Substitutions in an antibody against an acyl carrier protein

The surface this antibody covers combines helix and loop, with hydrophobic side chains lying beside polar and charged ones. It belongs to an acyl carrier protein from Actinomycetes. All structures and effects described here come from computation, not experiment.

Target sequence: MTALVLQRLTELMVQCGDRDPAVDVALDDSIGDLSFEELGFDSLSLFNMCLQIENTYPVRLALDDVLAAETPNGLIDLVNENLSRSA

Starting antibody Fv: VH: EVQLVESGGGLVQPGGSLRLSCAASGFDFDDYYMHWVRQAPGKGLEWVASIRSGNGFTYYADSVKGRFTISADTSKNTAYLQMNSLRAEDTAVYYCAREKGYGFMGYALAYWGQGTLVTVSS VL: DIQMTQSPSSLSASVGDRVTITCRASQSISSALAWYQQKPGKAPKLLIYSSSNLQSGVPSRFSGSRSGTDFTLTISSLQPEDFATYYCQQEYSFIYTFGEGTKVEIK

The two are predicted to dock like this:
Amino acid sequence: MTALVLQRLTELMVQCGDRDPAVDVALDDSIGDLSFEELGFDSLSLFNMCLQIENTYPVRLALDDVLAAETPNGLIDLVNENLSRSA
Amino acid sequence: EVQLVESGGGLVQPGGSLRLSCAASGFDFDDYYMHWVRQAPGKGLEWVASIRSGNGFTYYADSVKGRFTISADTSKNTAYLQMNSLRAEDTAVYYCAREKGYGFMGYALAYWGQGTLVTVSS
Amino acid sequence: DIQMTQSPSSLSASVGDRVTITCRASQSISSALAWYQQKPGKAPKLLIYSSSNLQSGVPSRFSGSRSGTDFTLTISSLQPEDFATYYCQQEYSFIYTFGEGTKVEIK
């Protein structure tokens, strides 16, 4: 399975549709270390992104780990660590 | 109300085949992973296989890979376990189960059927 | 595969006793562990999910906890209906694995 990369996650974030419209940060390849909150995403948006990831990639995400991810790069690391362990 | 009903168990000779069914109701079938878990007489629980019909992902225990195939028919709300090349150690009660939620919202097996007995014996 | 080492394999206890059952995972599984109760001739029943969350309809005398890769099921005051076999199960991997079970018997 192809690893999750920031460009692909950014595409999912754009498709999410639940982003705070007051946040004026472009969703591009420079945002990997900004928090999801800083990017205008709340816990529900993050959970919806993770459901889409689980629909696309053969991964199982633990709730505590998802909540601890905080940033796009954190979530990418979580997902790719899971992919490297998948049989 | 979530309901799961297994069927198709019986007596079969080693090397034979059998197909189990799990008829499901009370939920949107393609949203959830459906699981087969077996229990040999007097023994513990052993997970066998899972499928989510909505994304087509399937997973198998090493003990059954290449011999068992899990499948689903969403139009009938039914999961299947095709068991080929059966061995004596496959003798067990086979349970169908559904996860509590879908995705990371709940992975524990909250709903179980009554089980169906498969006996592999000469 | 993630191995779950469950102990003890059996125990005898009296009504009212505090009972503790443990599982150890062979690797980190975060909090992704469930506990099940099974009575003879019946399907397993979910008690605890995500290491410490009580399933709906399960009495509050049941609780779960985690310390690293060690997980504990506690029954604070054993009741007659609690004599059963208990299984832990990791829910971290798609390849589910169960502990070997703990039979709780009347002393």

HC and LC mark the antibody's heavy and light chains, each numbered sequentially. Each trial is built on, and compared with, the best design so far, called the incumbent.

1. Does HC Met105→Leu weaken or strengthen the predicted association with the target? It does neither. This CDR-H3 position makes no lasting target contact with either hydrophobic side chain, so the starting design remains the incumbent.

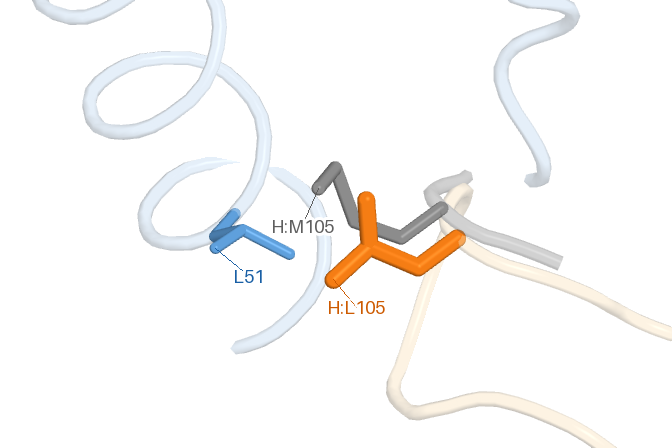
HC Met105→Leu is shown near target Leu51, with the old side chain gray, the new one orange and the target blue. Each close-up shows one of several predicted models, with close polar atoms joined by dashes; the discussion ignores those that don't recur across predictions.

2. Does HC Tyr107→Leu + LC Tyr92→Glu strengthen predicted binding? No, it gets weaker, and the pair is dropped. HC Tyr107, in CDR-H3, hydrogen-bonds to target Glu54 and the Leu61 backbone and rests against Arg60. LC Tyr92, in CDR-L3, contacts target Ala62 and Arg85, hydrogen-bonding to the latter. The variant cannot be placed reliably. A glutamate near target Asp64 and Asp65 might be repelled, but neither substitution can be blamed alone.

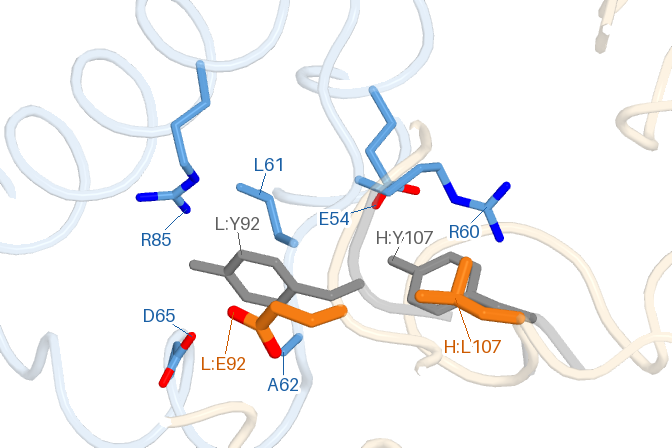
HC Tyr107→Leu + LC Tyr92→Glu is shown with target Glu54, Arg60, Leu61, Ala62, Asp65 and Arg85.

3. What does HC Tyr33→Val do to the modelled interaction? Nothing notable, and the incumbent stays. The CDR-H1 tyrosine only grazes target Arg60, and valine makes no stable contact. A new hydrogen bond from HC Asn55 to the backbone of target Asn55 brings no evident benefit.

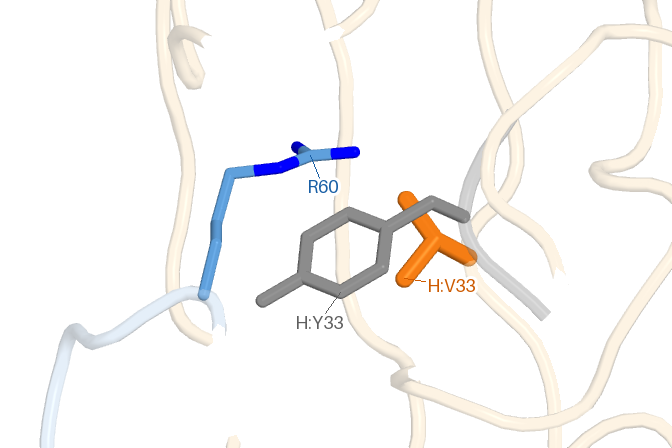
HC Tyr33→Val is shown with target Arg60.

4. Is HC Gly54→Glu harmful or helpful? Neither, by the prediction, so it is set aside. The CDR-H2 glycine has no regular contact to lose, and the variant's pose is too uncertain to say what glutamate does.

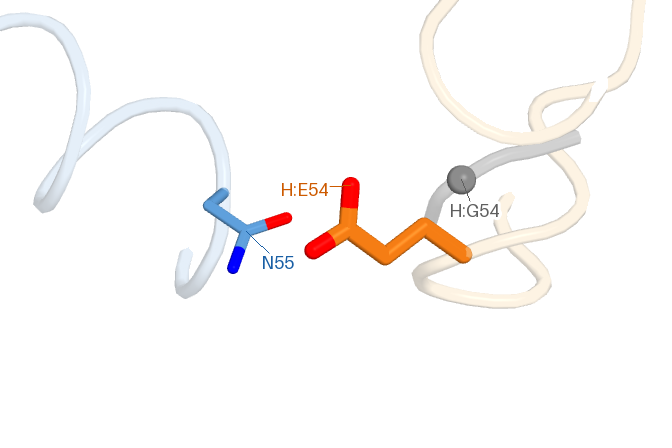
HC Gly54→Glu is shown with target Asn55.

5. Would I regret ordering HC Gly103→Asn? Not really; expected binding is unchanged. The CDR-H3 glycine brushes target Leu51 and Glu54, whereas asparagine packs against both and hydrogen-bonds to target Asn55 and the Leu51 backbone. Those bonds may only repay the cost of taking an amide out of water. The incumbent keeps glycine.

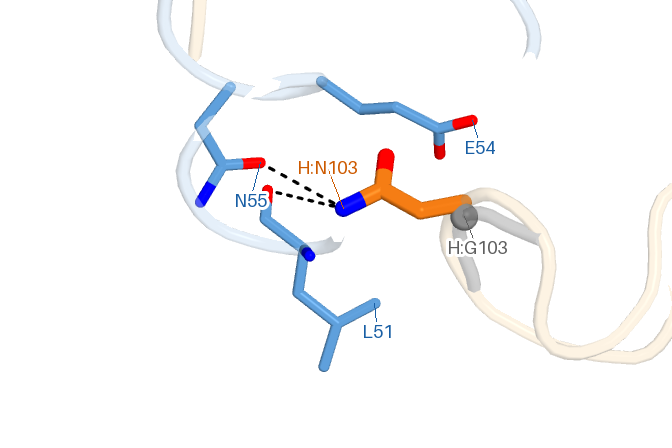
HC Gly103→Asn is shown with target Leu51, Glu54 and Asn55.

6. Does HC Tyr107→Ser weaken or strengthen the modelled association? Neither, and tyrosine stays. Serine seems too short to reproduce the tyrosine's contacts with target Glu54, Arg60 and Leu61, though the variant has no dependable pose. Losing this ring is evidently not always costly, which cautions against blaming trial 2 on that loss alone.

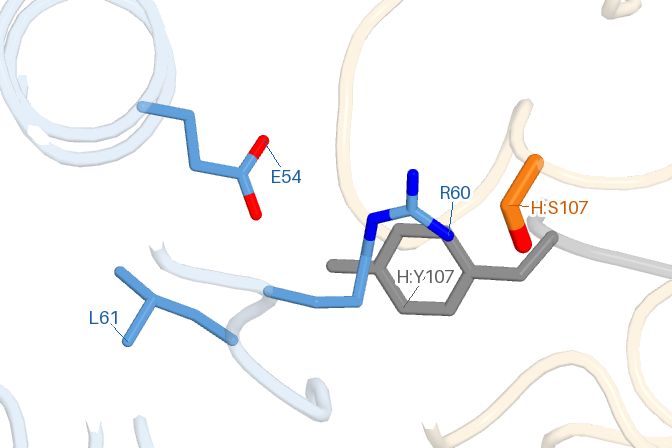
HC Tyr107→Ser is shown with target Glu54, Arg60 and Leu61.

7. Does LC Tyr92→Phe strengthen binding? No, predicted binding stays about the same, as does the incumbent. Phenylalanine gives up the contacts with target Ala62 and Arg85 and just skims Arg60. HC Phe104 picks up target Ala62, while HC Glu99 loses its salt bridge to target Arg60 and HC Tyr102 leaves target Leu51. The contacts do not explain why these losses cost so little.

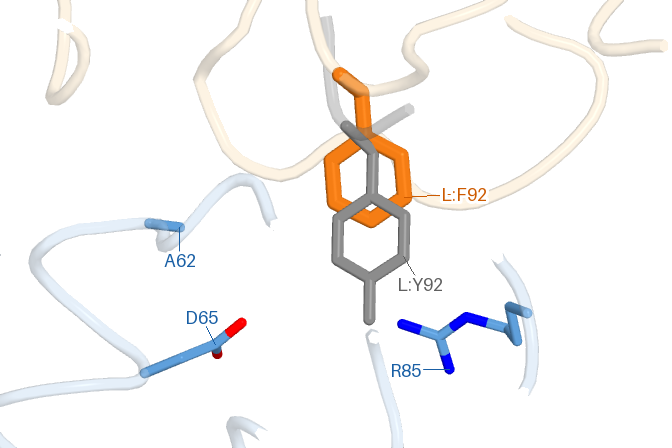
LC Tyr92→Phe is shown with target Ala62, Asp65 and Arg85.

8. What does HC Asp28→Thr do to the predicted interaction? The interaction holds, and the substitution is not kept. Neither residue engages the target from this CDR-H1 position, so removing the charge probably goes unfelt.

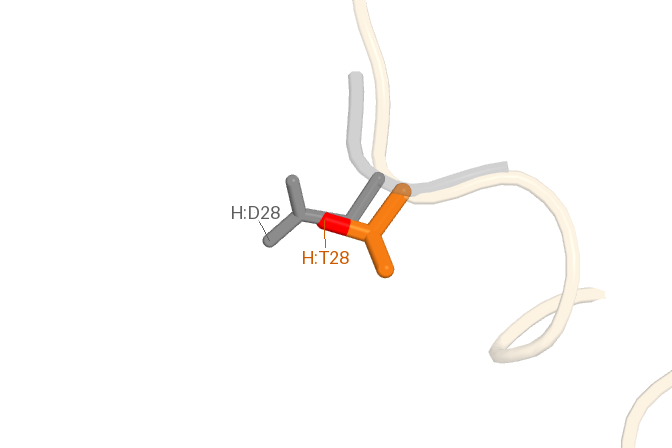
HC Asp28→Thr is shown with no target residue close enough to draw.

9. Is LC Phe94→His harmful or helpful? Helpful, according to the prediction, and it enters the incumbent. In CDR-L3, phenylalanine lies against the target loop at Pro58, Val59 and Arg60. Histidine still packs against the last two and adds hydrogen bonds to the Val59 backbone and to Arg60. A small polar ring seems to suit a loop with available hydrogen-bonding groups. Meanwhile LC Tyr92 trades packing on target Arg85 for a hydrogen bond to Asp65, and HC Phe104 reaches target Ala62.

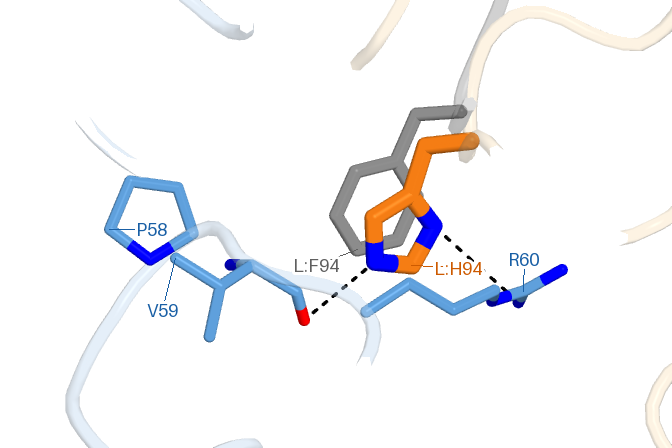
LC Phe94→His is shown with target Pro58, Val59 and Arg60.

10. Would I regret ordering HC Gly103→Thr + LC Ser30→Thr? Not really; modelled binding is unchanged, and neither is adopted. HC Thr103 does not retain even the glycine's faint contact with target Leu51 and Glu54. In CDR-L1, Ser30 only brushes target Ala62, Asp64 and Asp65, while threonine settles against Asp64. HC Tyr59 also gains a hydrogen bond to the target Pro58 backbone, without apparent advantage.

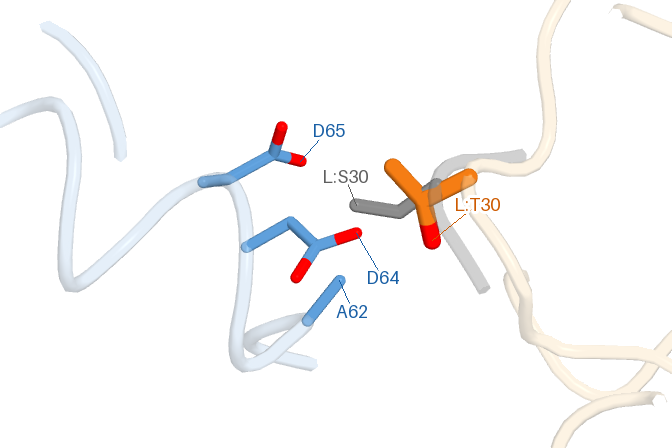
LC Ser30→Thr is shown with target Ala62, Asp64 and Asp65.

11. Does HC Phe57→Pro + HC Tyr59→Trp weaken or strengthen the predicted association? It weakens it, so both CDR-H2 residues stay as they are. HC Phe57 covers target Thr56, Tyr57 and Pro58, and HC Tyr59 lightly touches target Pro58 and Val59. Proline removes a broad ring and constrains the backbone, while tryptophan adds bulk. Either could be responsible, and the variant's placement is too doubtful to tell.

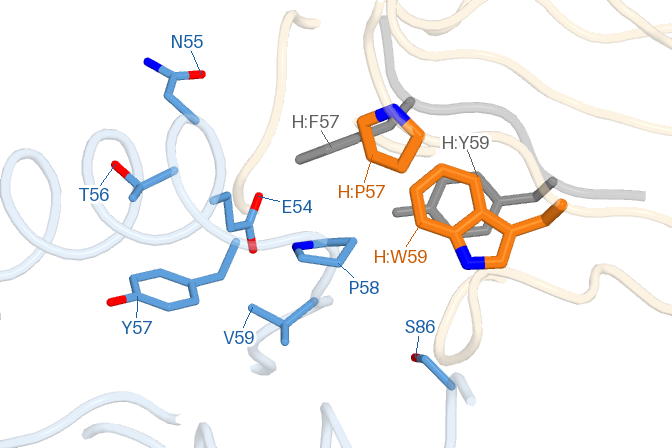
HC Phe57→Pro + HC Tyr59→Trp is shown with target Glu54 through Val59 and Ser86.

12. Does HC Phe104→Met + LC Glu91→Asn strengthen binding? Yes, it is predicted to, and the pair joins the incumbent. HC Phe104, in CDR-H3, sits on a hydrophobic patch of target Phe47, Cys50, Leu61, Ala62, Leu63 and Val66, and methionine keeps all but Val66. LC position 91 hydrogen-bonds to target Arg60 through its own backbone before and after, and LC Tyr92 now packs against target Asp65. A flexible side chain may fit the patch better, or shedding a negative charge may suit this acidic target; the trial cannot separate the two.

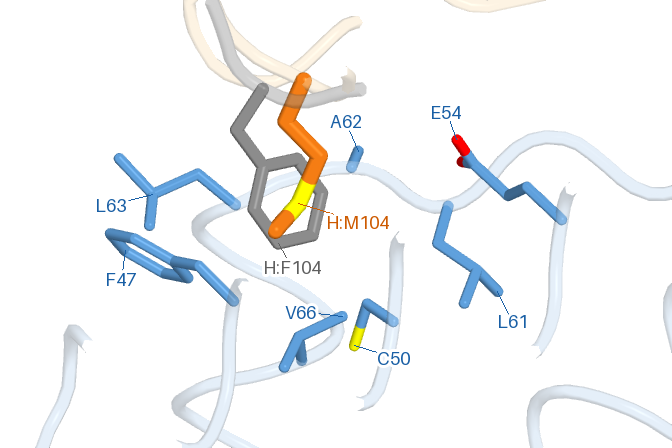
HC Phe104→Met is shown with target Phe47, Cys50, Glu54, Leu61, Ala62, Leu63 and Val66.

13. What does HC Met105→Leu do to the modelled interaction in this new setting? Again nothing notable, and methionine stays. Neither side chain holds a target contact, and LC Tyr92 loses its packing against target Asp65 at no clear cost.

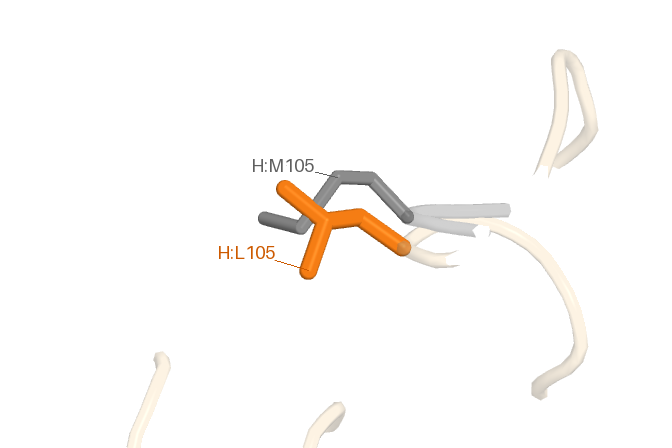
HC Met105→Leu is shown with no target residue within drawing range.

14. Is LC Ser30→Thr on its own harmful or helpful? Neither, as computed, so serine remains. Serine now hydrogen-bonds to target Asp64, and threonine packs against that residue instead, apparently an even exchange.

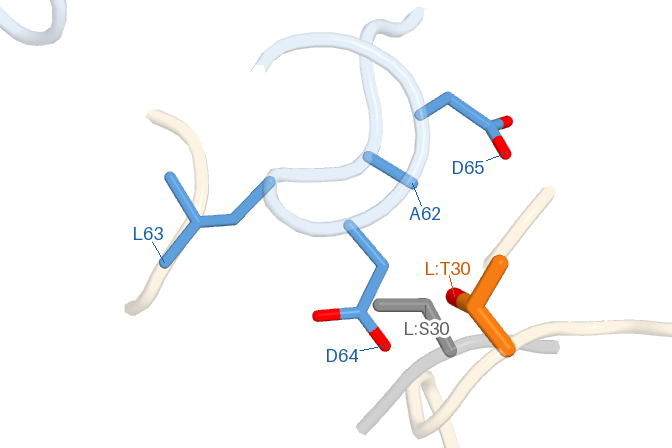
LC Ser30→Thr is shown with target Ala62, Leu63, Asp64 and Asp65.

15. Would I regret ordering HC Arg52→Lys + LC Ser93→Thr? No, predicted binding improves, and both are carried forward. In CDR-H2, lysine hydrogen-bonds to target Asn55 just as arginine does, and LC position 93 only grazes target Arg60 either way. The new packing is elsewhere: HC Asn55 against target Asn55, HC Met104 against target Val66 and HC Met105 against target Leu63. The loops may be seating more closely, but neither substitution can claim the credit alone.

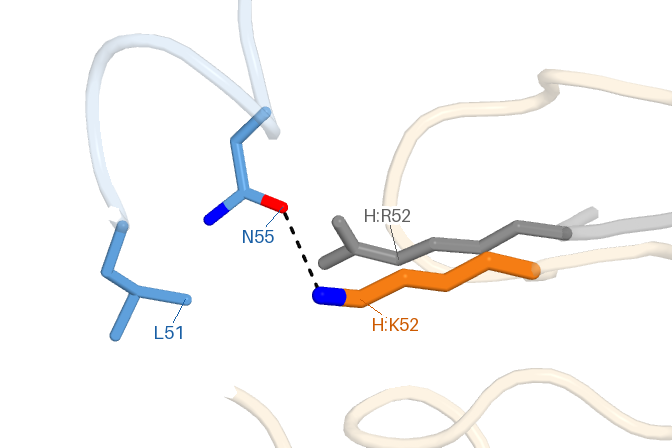
HC Arg52→Lys is shown with target Leu51 and Asn55.

16. Does LC His94→Tyr weaken or strengthen the modelled association? It weakens it, and histidine is retained. Both residues hydrogen-bond to the target Val59 backbone and pack against Val59 and Arg60, so the contacts do not explain the loss. Since histidine also outperforms phenylalanine, the site may prefer a smaller ring.

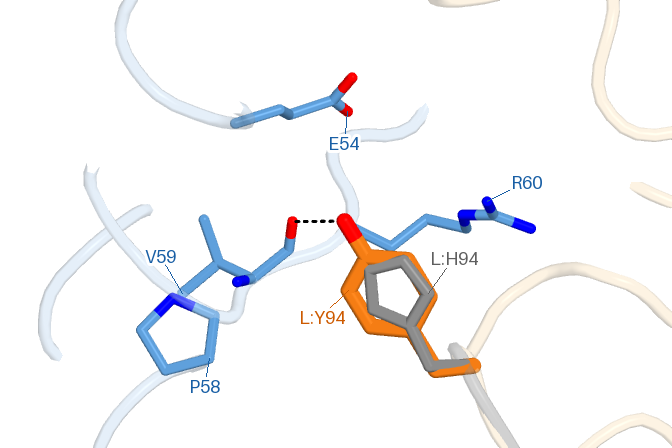
LC His94→Tyr is shown with target Glu54, Pro58, Val59 and Arg60.

17. Does HC Gly101→Leu strengthen binding? Yes, in the prediction it does, giving a new incumbent. The CDR-H3 glycine has no stable contact, whereas leucine lies against target Phe47 and Leu51, plausibly shielding hydrophobic helix surface from water. Its neighbours adjust: HC Tyr102 leaves target Leu51, and HC Met104 exchanges target Cys50 and Leu61 for Ser43 and Leu44.

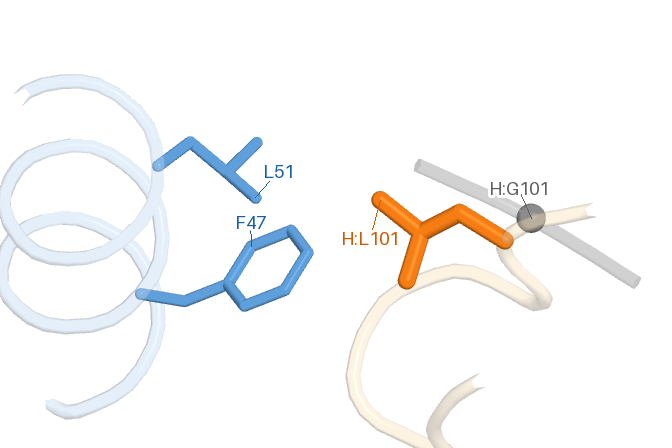
HC Gly101→Leu is shown with target Phe47 and Leu51.

The best design overall carries HC Arg52→Lys + HC Gly101→Leu + HC Phe104→Met + LC Glu91→Asn + LC Ser93→Thr + LC Phe94→His. It is predicted to bind far better than the starting antibody, and its interface is modelled with confidence.

Final sequence: VH: EVQLVESGGGLVQPGGSLRLSCAASGFDFDDYYMHWVRQAPGKGLEWVASIKSGNGFTYYADSVKGRFTISADTSKNTAYLQMNSLRAEDTAVYYCAREKLYGMMGYALAYWGQGTLVTVSS VL: DIQMTQSPSSLSASVGDRVTITCRASQSISSALAWYQQKPGKAPKLLIYSSSNLQSGVPSRFSGSRSGTDFTLTISSLQPEDFATYYCQQNYTHIYTFGEGTKVEIK

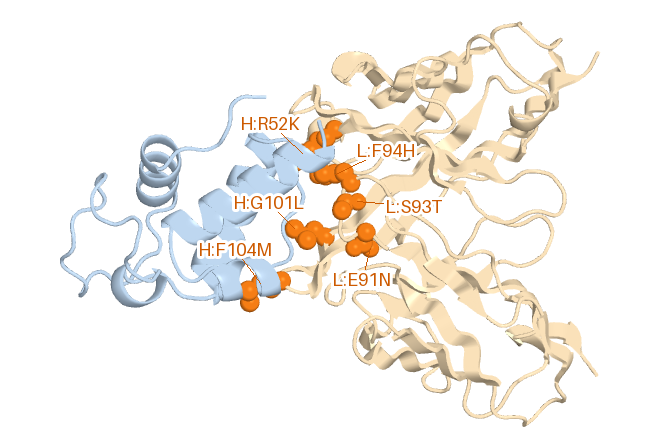
The final complex is shown with the target pale blue, the binder pale orange and the side chains that differ from the start as orange spheres.

What does this target want from a binder? On the helical patch of target Leu44, Phe47, Leu51 and Leu63, the predictions favor hydrophobic side chains, supplied by HC Leu101 and HC Met104. Along the target loop, they favor a small hydrogen-bonding ring, LC His94, against Val59 and Arg60, with the aromatic HC Phe57 and HC Tyr59 over Pro58. Target Arg60 is a hub, forming a salt bridge with HC Glu99, hydrogen-bonding to LC Tyr96 and packing against HC Tyr107. Polar partners complete the modelled interface: HC Lys52 and HC Asn55 for target Asn55, HC Tyr107 for target Glu54, LC Ser30 for target Asp64 and LC Tyr92 for target Asp65, though the last three each tolerate a substitution. Only LC His94 and HC Leu101 show predicted gains as single substitutions.

The predictions argue against the larger rings tried at LC position 94, against HC Pro57 with HC Trp59, and against HC Leu107 with LC Glu92. They give little reason to alter residues that do not reach the target unless the new side chain, like HC Leu101, finds a matching surface, and extra hydrogen bonds alone promise no gain.